Mutating a minibinder against a SelB winged helix domain

The starting design is a 90-residue helical minibinder that sits with its second and third helices against the target, an Acidobacteriota protein annotated as containing a translation elongation factor SelB winged helix type 3 domain. All structures and binding outcomes here are computed predictions, not measurements.

Target sequence: MVHFLLRMRVTDPPSFKVIRSSLRCQMELEALVRRVRGEFLEMPGLSLTFAQATRLWGLERELCERVVDALVGAAFLRRTSSGAITRADA

Starting binder sequence: PNKSEDKELIKEIIEVLEKYAEEEVYTEEIIQELLADLRNIYSKMRANKADPKLVKLTRELIKELVISENKDVRKVLKKFIKKFKKLLKQ

Folding the sequences together gives this model.
């Protein structure tokens, strides 16, 4: 008896799966951005390399970049000439 | 400023630091778990408006762990255990 173990994938339609995943990711990103903003407010003078930021927040590189980009885009954080991340008003 | 709640928070920090001081190897994952535990306690301190000395010492611990090389983490833990034990006795 020959059994092909290649099971047919039961997938949601691409548009529903993409939409559902995108909404969840956006909600998680907004929560992380609020958390990180609060931490910079509560730790005056905080200046982090990107590696230090991933350590402090326990985030994967890509998600950490999105959080930092959001806060730089909102003019709350800035990147220094050495590449560190600090409050824009520092 | 010398509330019973503050003494309980100091004991909670010491307990966390002594637990992690027993680690043989400090991987990035272990340091991230340690920092998550400390950030939770720090958040409680802020919410309870803990003594400024306690808040400052906890902030210093977190900042130092963020910038330390993994091999130096135990030294940082032992240093701050002493500082928090002194604060507990005041």
């Amino acid at each position: 008896m020959v059994h092909f173990l290649l099971r047919m994938r039961v997938t949601d339609p691409p548009s529903f799966k993409v939409i559902r995943s995108s909404l969840r990711c956006q909600m998680e990103l907004e929560a992380l951005v609020r958390r990180v903003r609060g931490e910079f407010l509560e730790m005056p003078g905080l200046s982090l390399t990107f590696a230090q930021a991933t350590r402090l927040w326990g985030l994967e590189r890509e998600l950490c970049e999105r959080v930092v980009d959001a806060l730089v885009g909102a003019a709350f954080l800035r990147r220094t000439s050495s590449g560190a991340i600090t409050r824009a008003d520092a | 400023p010398n509330k019973s709640e503050d003494k309980e928070l100091i004991k909670e920090i010491i307990e966390v630091l002594e637990k992690y001081a027993e680690e043989e190897v400090y991987t990035e994952e272990i340091i991230q778990e340690l920092l998550a535990d400390l950030r939770n306690i720090y958040s409680k301190m802020r919410a309870n408006k803990a003594d400024p000395k306690l808040v400052k010492l906890t902030r210093e611990l977190i900042k130092e762990l963020v910038i330390s090389e993994n091999k130096d983490v135990r030294k940082v833990l032992k240093k701050f255990i002493k500082k928090f034990k002194k604060l507990l006795k005041q």

The binder surrounds the target's R55 with a salt bridge from E28, side-chain contacts from I31, Q32 and L35, and hydrogen bonds from N70 and the backbone of L65, V66 and S68. Further along helix 2, the binder's R39 pairs with the target's E39, while its Y42 and R46 meet the target's E42. From helix 3, R59, I62 and K63 cover the target's M43, P44 and L46. All mutations below are in the binder, and each variant is made from, and compared with, the best design so far.

Variant 1. With Q32V, the binder is predicted to grip the target better. In helix 2, the glutamine hydrogen-bonds to the backbone of the target's T54 and lies against its R55 and G58. Valine gives up the hydrogen bond but keeps the other contacts, and the binder's R39 now also reaches the target's W57. A compact nonpolar group may suit this spot better than a flexible amide that must shed water to bind. Q32V is carried forward.

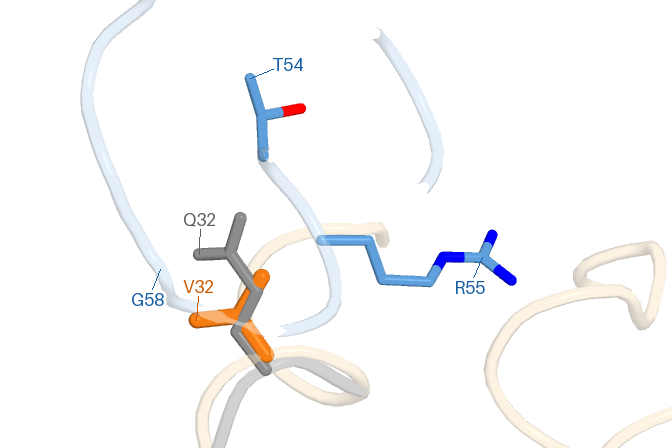
Q32V beside the target's T54, R55 and G58, with the old side chain gray, the new one orange and target residues blue. In every panel, a dashed line is a polar contact in that particular model; the discussion ignores those that don't recur across predictions.

Variant 2. Given R39M/Y42G/N70T, the binder is expected to bind much less readily. Methionine still touches the target's E39 but cannot form arginine's salt bridge, or its hydrogen bond to the target's L56 backbone. Glycine removes the ring that lay over the target's E42 and M43, and the binder's I62 loses M43 too. In helix 4, threonine only grazes the target's R55, to which asparagine was hydrogen-bonded. The blame cannot be divided among these losses, and the variant is dropped.

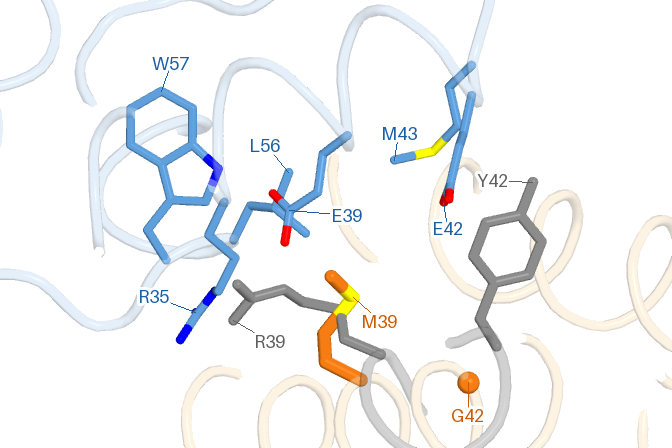
R39M and Y42G with the target's R35, E39, E42, M43, L56 and W57.

Variant 3. E28A/L35T/I67V seems to diminish predicted affinity greatly. The model cannot place this binder reliably, so only the old contacts can guide us. Alanine removes the charge that paired with the target's R55, and threonine puts a shorter, more polar group where leucine rested against the target's R55 and L56. The binder's I67 only skimmed the target's Q52. Weakened support around R55 is a plausible cause, and none of these mutations is kept.

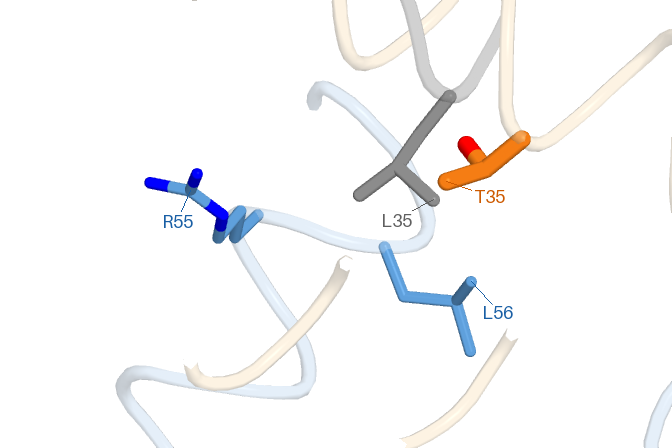
L35T next to the target's R55 and L56.

Variant 4. I31Y/R39S/R59N counts as a heavy loser for predicted binding, again without a dependable bound structure. Tyrosine brings a large ring to where isoleucine met the target's R55. Serine is uncharged and probably too short to span the target's E39, L56 and W57 as arginine does. Asparagine shortens the side chain lying on the target's M43 and P44. This variant alone cannot tell us which change matters, and it is set aside.

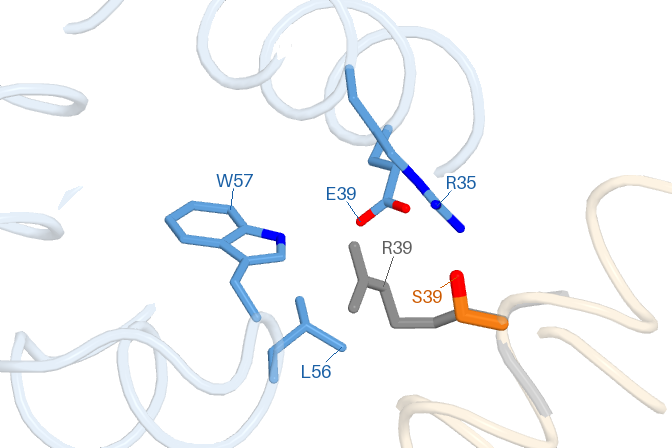
R39S near the target's R35, E39, L56 and W57, with the variant laid onto the earlier design's pose.

Variant 5. L35Y/R39F/I67Y makes the binder bind far worse in the model, which finds no convincing arrangement for the pair. Tyrosine may crowd the space that leucine fills beside the target's R55 and L56, and phenylalanine cannot supply arginine's salt bridge or hydrogen bond. Another ring replaces the binder's I67 at the rim. Added nonpolar surface presumably helps only where it fits, and the best design so far stands.

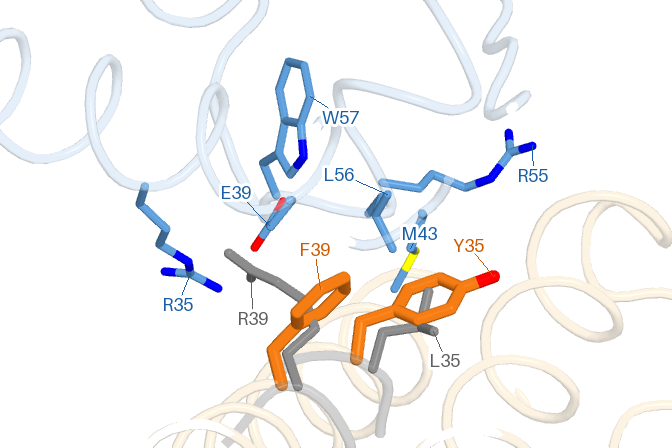
R39F and L35Y among the target's R35, E39, M43, R55, L56 and W57.

Variant 6. Relative to the best design so far, K63Q makes the predicted interaction neither stronger nor weaker. The helix 3 lysine hydrogen-bonds to the backbone of the target's P44 and leans on its L46, whereas glutamine merely brushes these residues and M43. The lysine's contacts therefore appear dispensable, perhaps because water is an equally good partner for its amino group. With nothing gained, K63 stays.

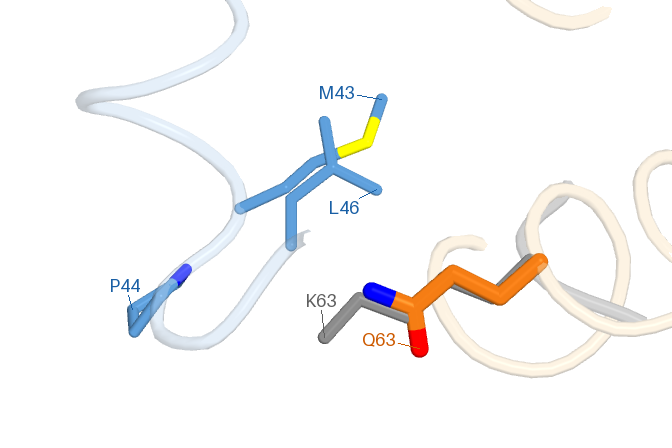
K63Q alongside the target's M43, P44 and L46.

Variant 7. With E22K/R46F/S68A, the modelled binder grips the target better. Binder position 22, in helix 1, makes no lasting contact with either charge. At the binder's position 46, phenylalanine still lies against the target's E42, although the salt bridge that arginine had come to make there is gone. In the loop after helix 3, alanine preserves serine's hydrogen bond to the target's R55, since that bond uses the binder's backbone. The contacts do not explain the gain, and no single mutation can claim it. All three are carried forward.

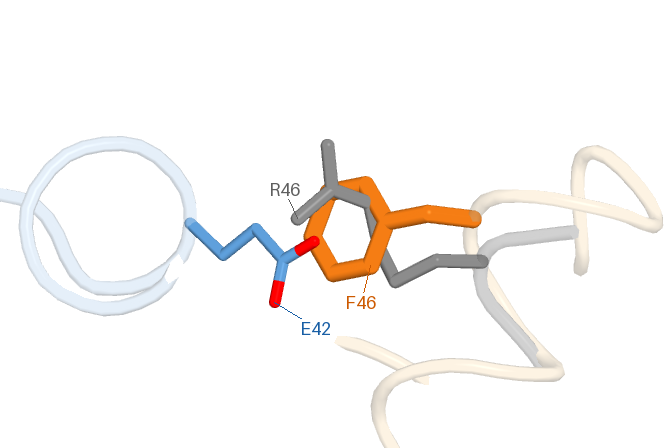
R46F against the target's E42.

Variant 8. Carrying R59N, the binder is predicted to bind much as before. Arginine in helix 3 stretches over the target's M43 and P44, while the shorter asparagine touches only M43. Neither the extra reach nor the positive charge seems necessary. By inference, the failure of variant 4 owes more to I31Y, R39S or the combination than to R59N itself. The mutation is not adopted.

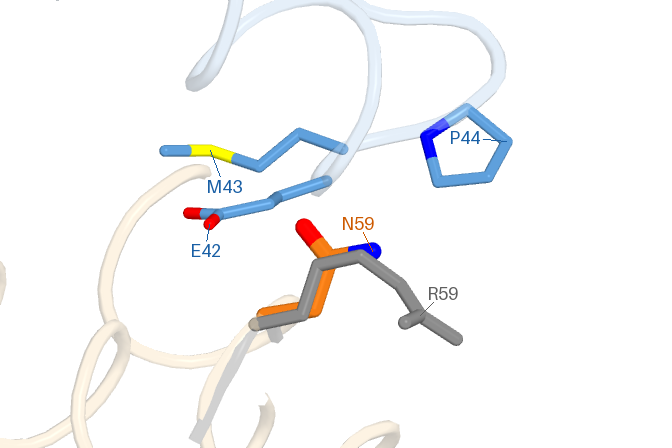
R59N near the target's E42, M43 and P44.

Variant 9. P1A/V55K/R59N seems to leave predicted affinity intact. Asparagine again keeps the target's M43 and lets go of its P44. The binder's position 1, at the chain's start, and its position 55, in helix 3, have no persistent target contact before or after mutation, which probably explains why they add nothing to R59N. The best design so far is unchanged.

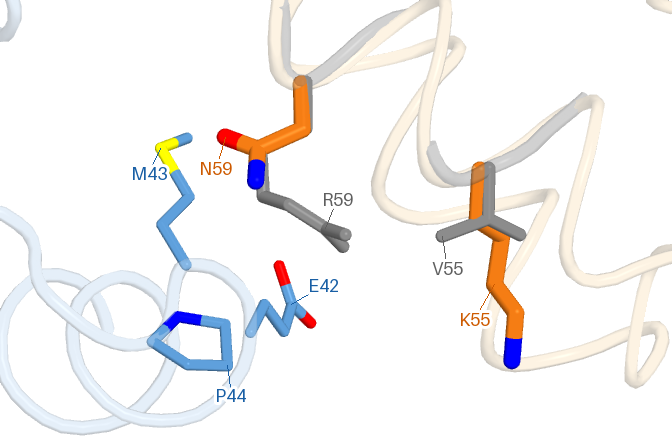
R59N and V55K, with the target's E42, M43 and P44.

Variant 10. L35F ranks as a clear loser for predicted binding, by a wide margin, and leaves no trustworthy model of the complex. The binder's leucine nestles against the target's R55 and L56. Phenylalanine is also nonpolar, so the likely problem is its larger, flat shape. Together with the variants containing L35T and L35Y, this suggests a closely fitted site, although only here is the position tested alone. Leucine is retained.

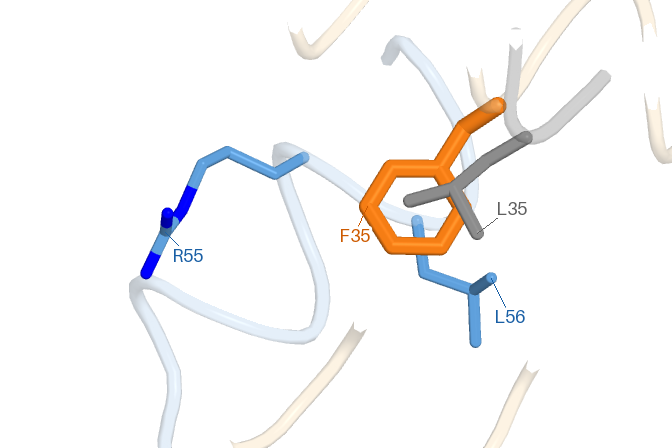
L35F beside the target's R55 and L56.

Variant 11. P1A makes the binder bind no differently in the prediction. Neither proline nor alanine at the binder's amino terminus settles against the target. The result agrees with variant 9, and P1 remains.

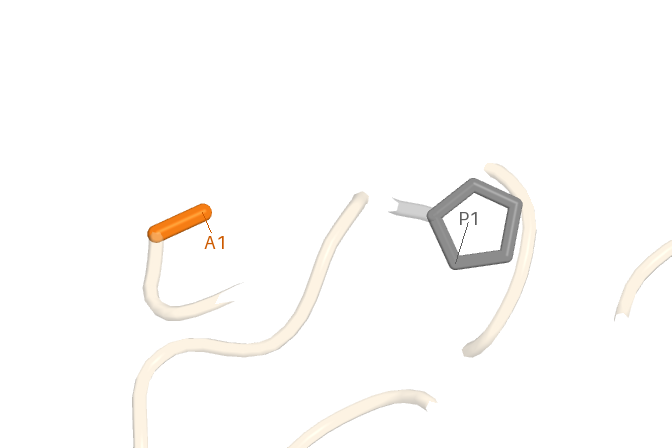
P1A, with the old binder laid onto the new pose and no target residue close enough to draw.

Variant 12. Against the best design so far, I67K leaves the computed interaction about equally strong. Isoleucine at the end of helix 3 skims the target's Q52 and R55, and lysine just as lightly skims its S47 and Q52. Tolerance of both a nonpolar and a charged group suggests a largely exposed position, and makes the mutations at binder position 67 less likely culprits in variants 3 and 5. The lysine is not kept.

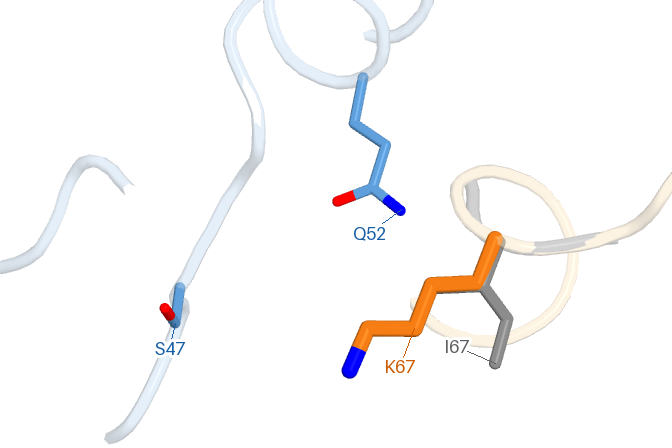
I67K near the target's S47 and Q52.

Variant 13. With I31F/I62G/K63G, the binder's predicted grip is far worse, and its placement becomes uncertain. Phenylalanine may crowd the target's R55, as tyrosine may have in variant 4. The glycines strip away side chains that covered the target's M43, P44 and L46, and adjacent glycines could also loosen helix 3. Since K63Q was tolerated, losing the lysine's contacts is unlikely to be the whole explanation. The variant is discarded.

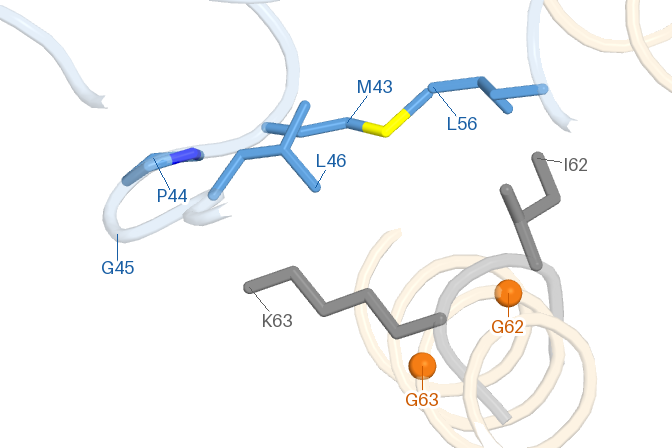
K63G and I62G facing the target's M43, P44, G45, L46 and L56, with the variant laid onto the earlier design's pose.

Variant 14. Bearing E29K, the binder is expected to bind as readily as before. Although it adjoins the salt-bridging E28 in helix 2, this residue does not engage the target as either glutamate or lysine. Neighbors in a helix point about 100 degrees apart, which probably lets the charge reverse without consequence. E29 stays.

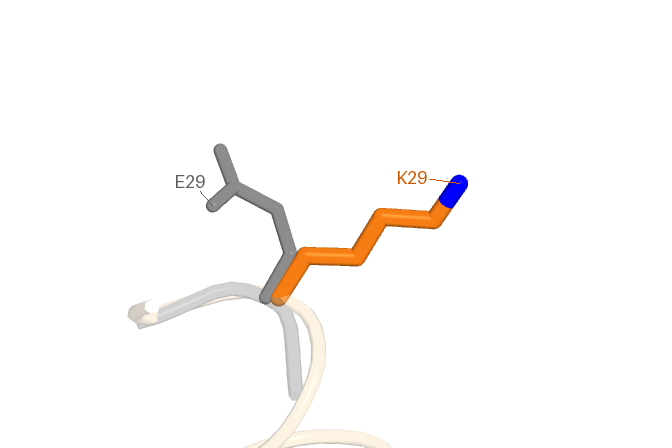
E29K, with no target residue close enough to draw.

Variant 15. V32I/R39M/R59Y seems to diminish predicted affinity. Isoleucine keeps valine's contacts with the target's R55 and G58. Methionine lies against the target's E39, M43 and L56, but forfeits arginine's salt bridge, hydrogen bond and contact with the target's W57. Tyrosine retains the target's M43 and P44 and adds hydrogen bonds to its P44 and L46 backbone. Meanwhile, the binder's K63 loses its hold on that loop, and its N40 loses a hydrogen bond to the target's R35. R39M is a reasonable suspect, though it is not isolated, and the variant is rejected.

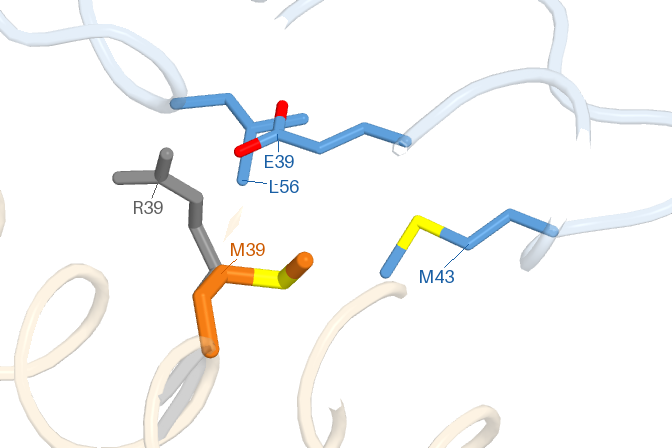
R39M with the target's E39, M43 and L56, the old binder laid onto the new pose.

Variant 16. N40G proves neutral for predicted binding. The helix 2 asparagine hydrogen-bonds to the target's R35, and glycine leaves no lasting contact. That bond appears to contribute little, so its loss probably does not account for variant 15. N40 is retained.

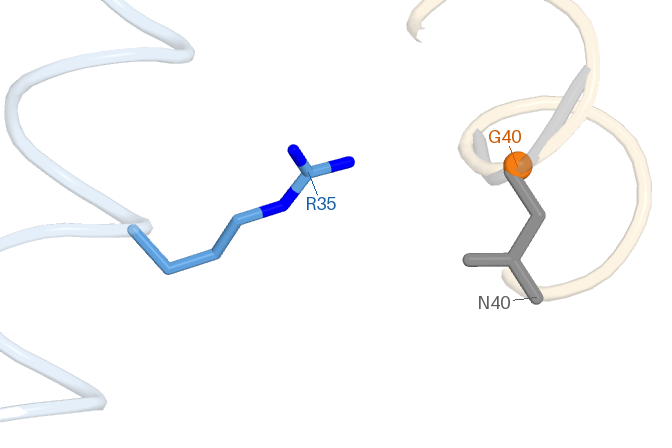
N40G near the target's R35.

The best design overall is variant 7, which carries E22K/Q32V/R46F/S68A. It is predicted to bind far better than the starting design, and its interface is modelled with confidence.

Final binder sequence: PNKSEDKELIKEIIEVLEKYAKEEVYTEEIIVELLADLRNIYSKMFANKADPKLVKLTRELIKELVIAENKDVRKVLKKFIKKFKKLLKQ

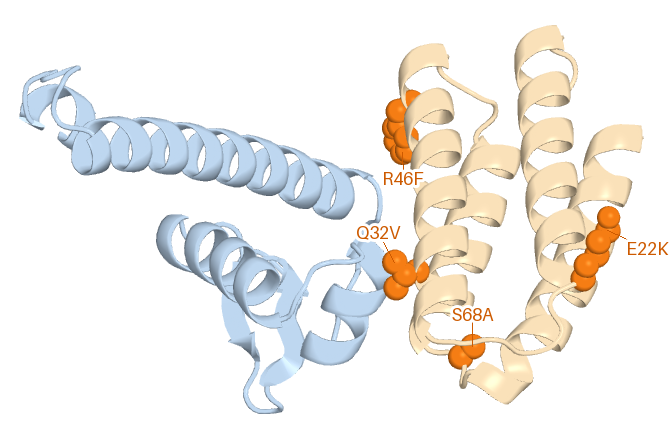
The whole final complex, with the target pale blue, the binder pale orange and side chains that differ from the start as orange spheres.

The predictions favor a binder that closely encloses the target's R55 and L56. Leucine at binder position 35 and valine at 32 have the most direct support, from single mutations. Around them, the favored design keeps an acid at 28, a branched nonpolar side chain at 31, V66 against the target's Q52 and L56, and hydrogen bonds to R55 from N70 and the backbone of residues 65, 66 and 68.

The predictions also favor arginine at binder position 39, to pair with the target's E39 and reach its L56 backbone, despite the like charge of the target's R35 nearby. The binder's Y42 and I62 cover the target's M43, and its F46 lies over the target's E42. The evidence for these residues, as for E28, I31 and N70, comes only from combined mutations.

Binder positions 1, 29, 40, 55, 59, 63 and 67 accept at least some substitutions with little predicted effect, so not every hydrogen bond needs protecting. The changes to avoid, on these predictions, are an aromatic ring at binder position 35 and, less certainly, a ring at 31, an uncharged residue at 39, or glycine in place of the side chains covering the target's M43.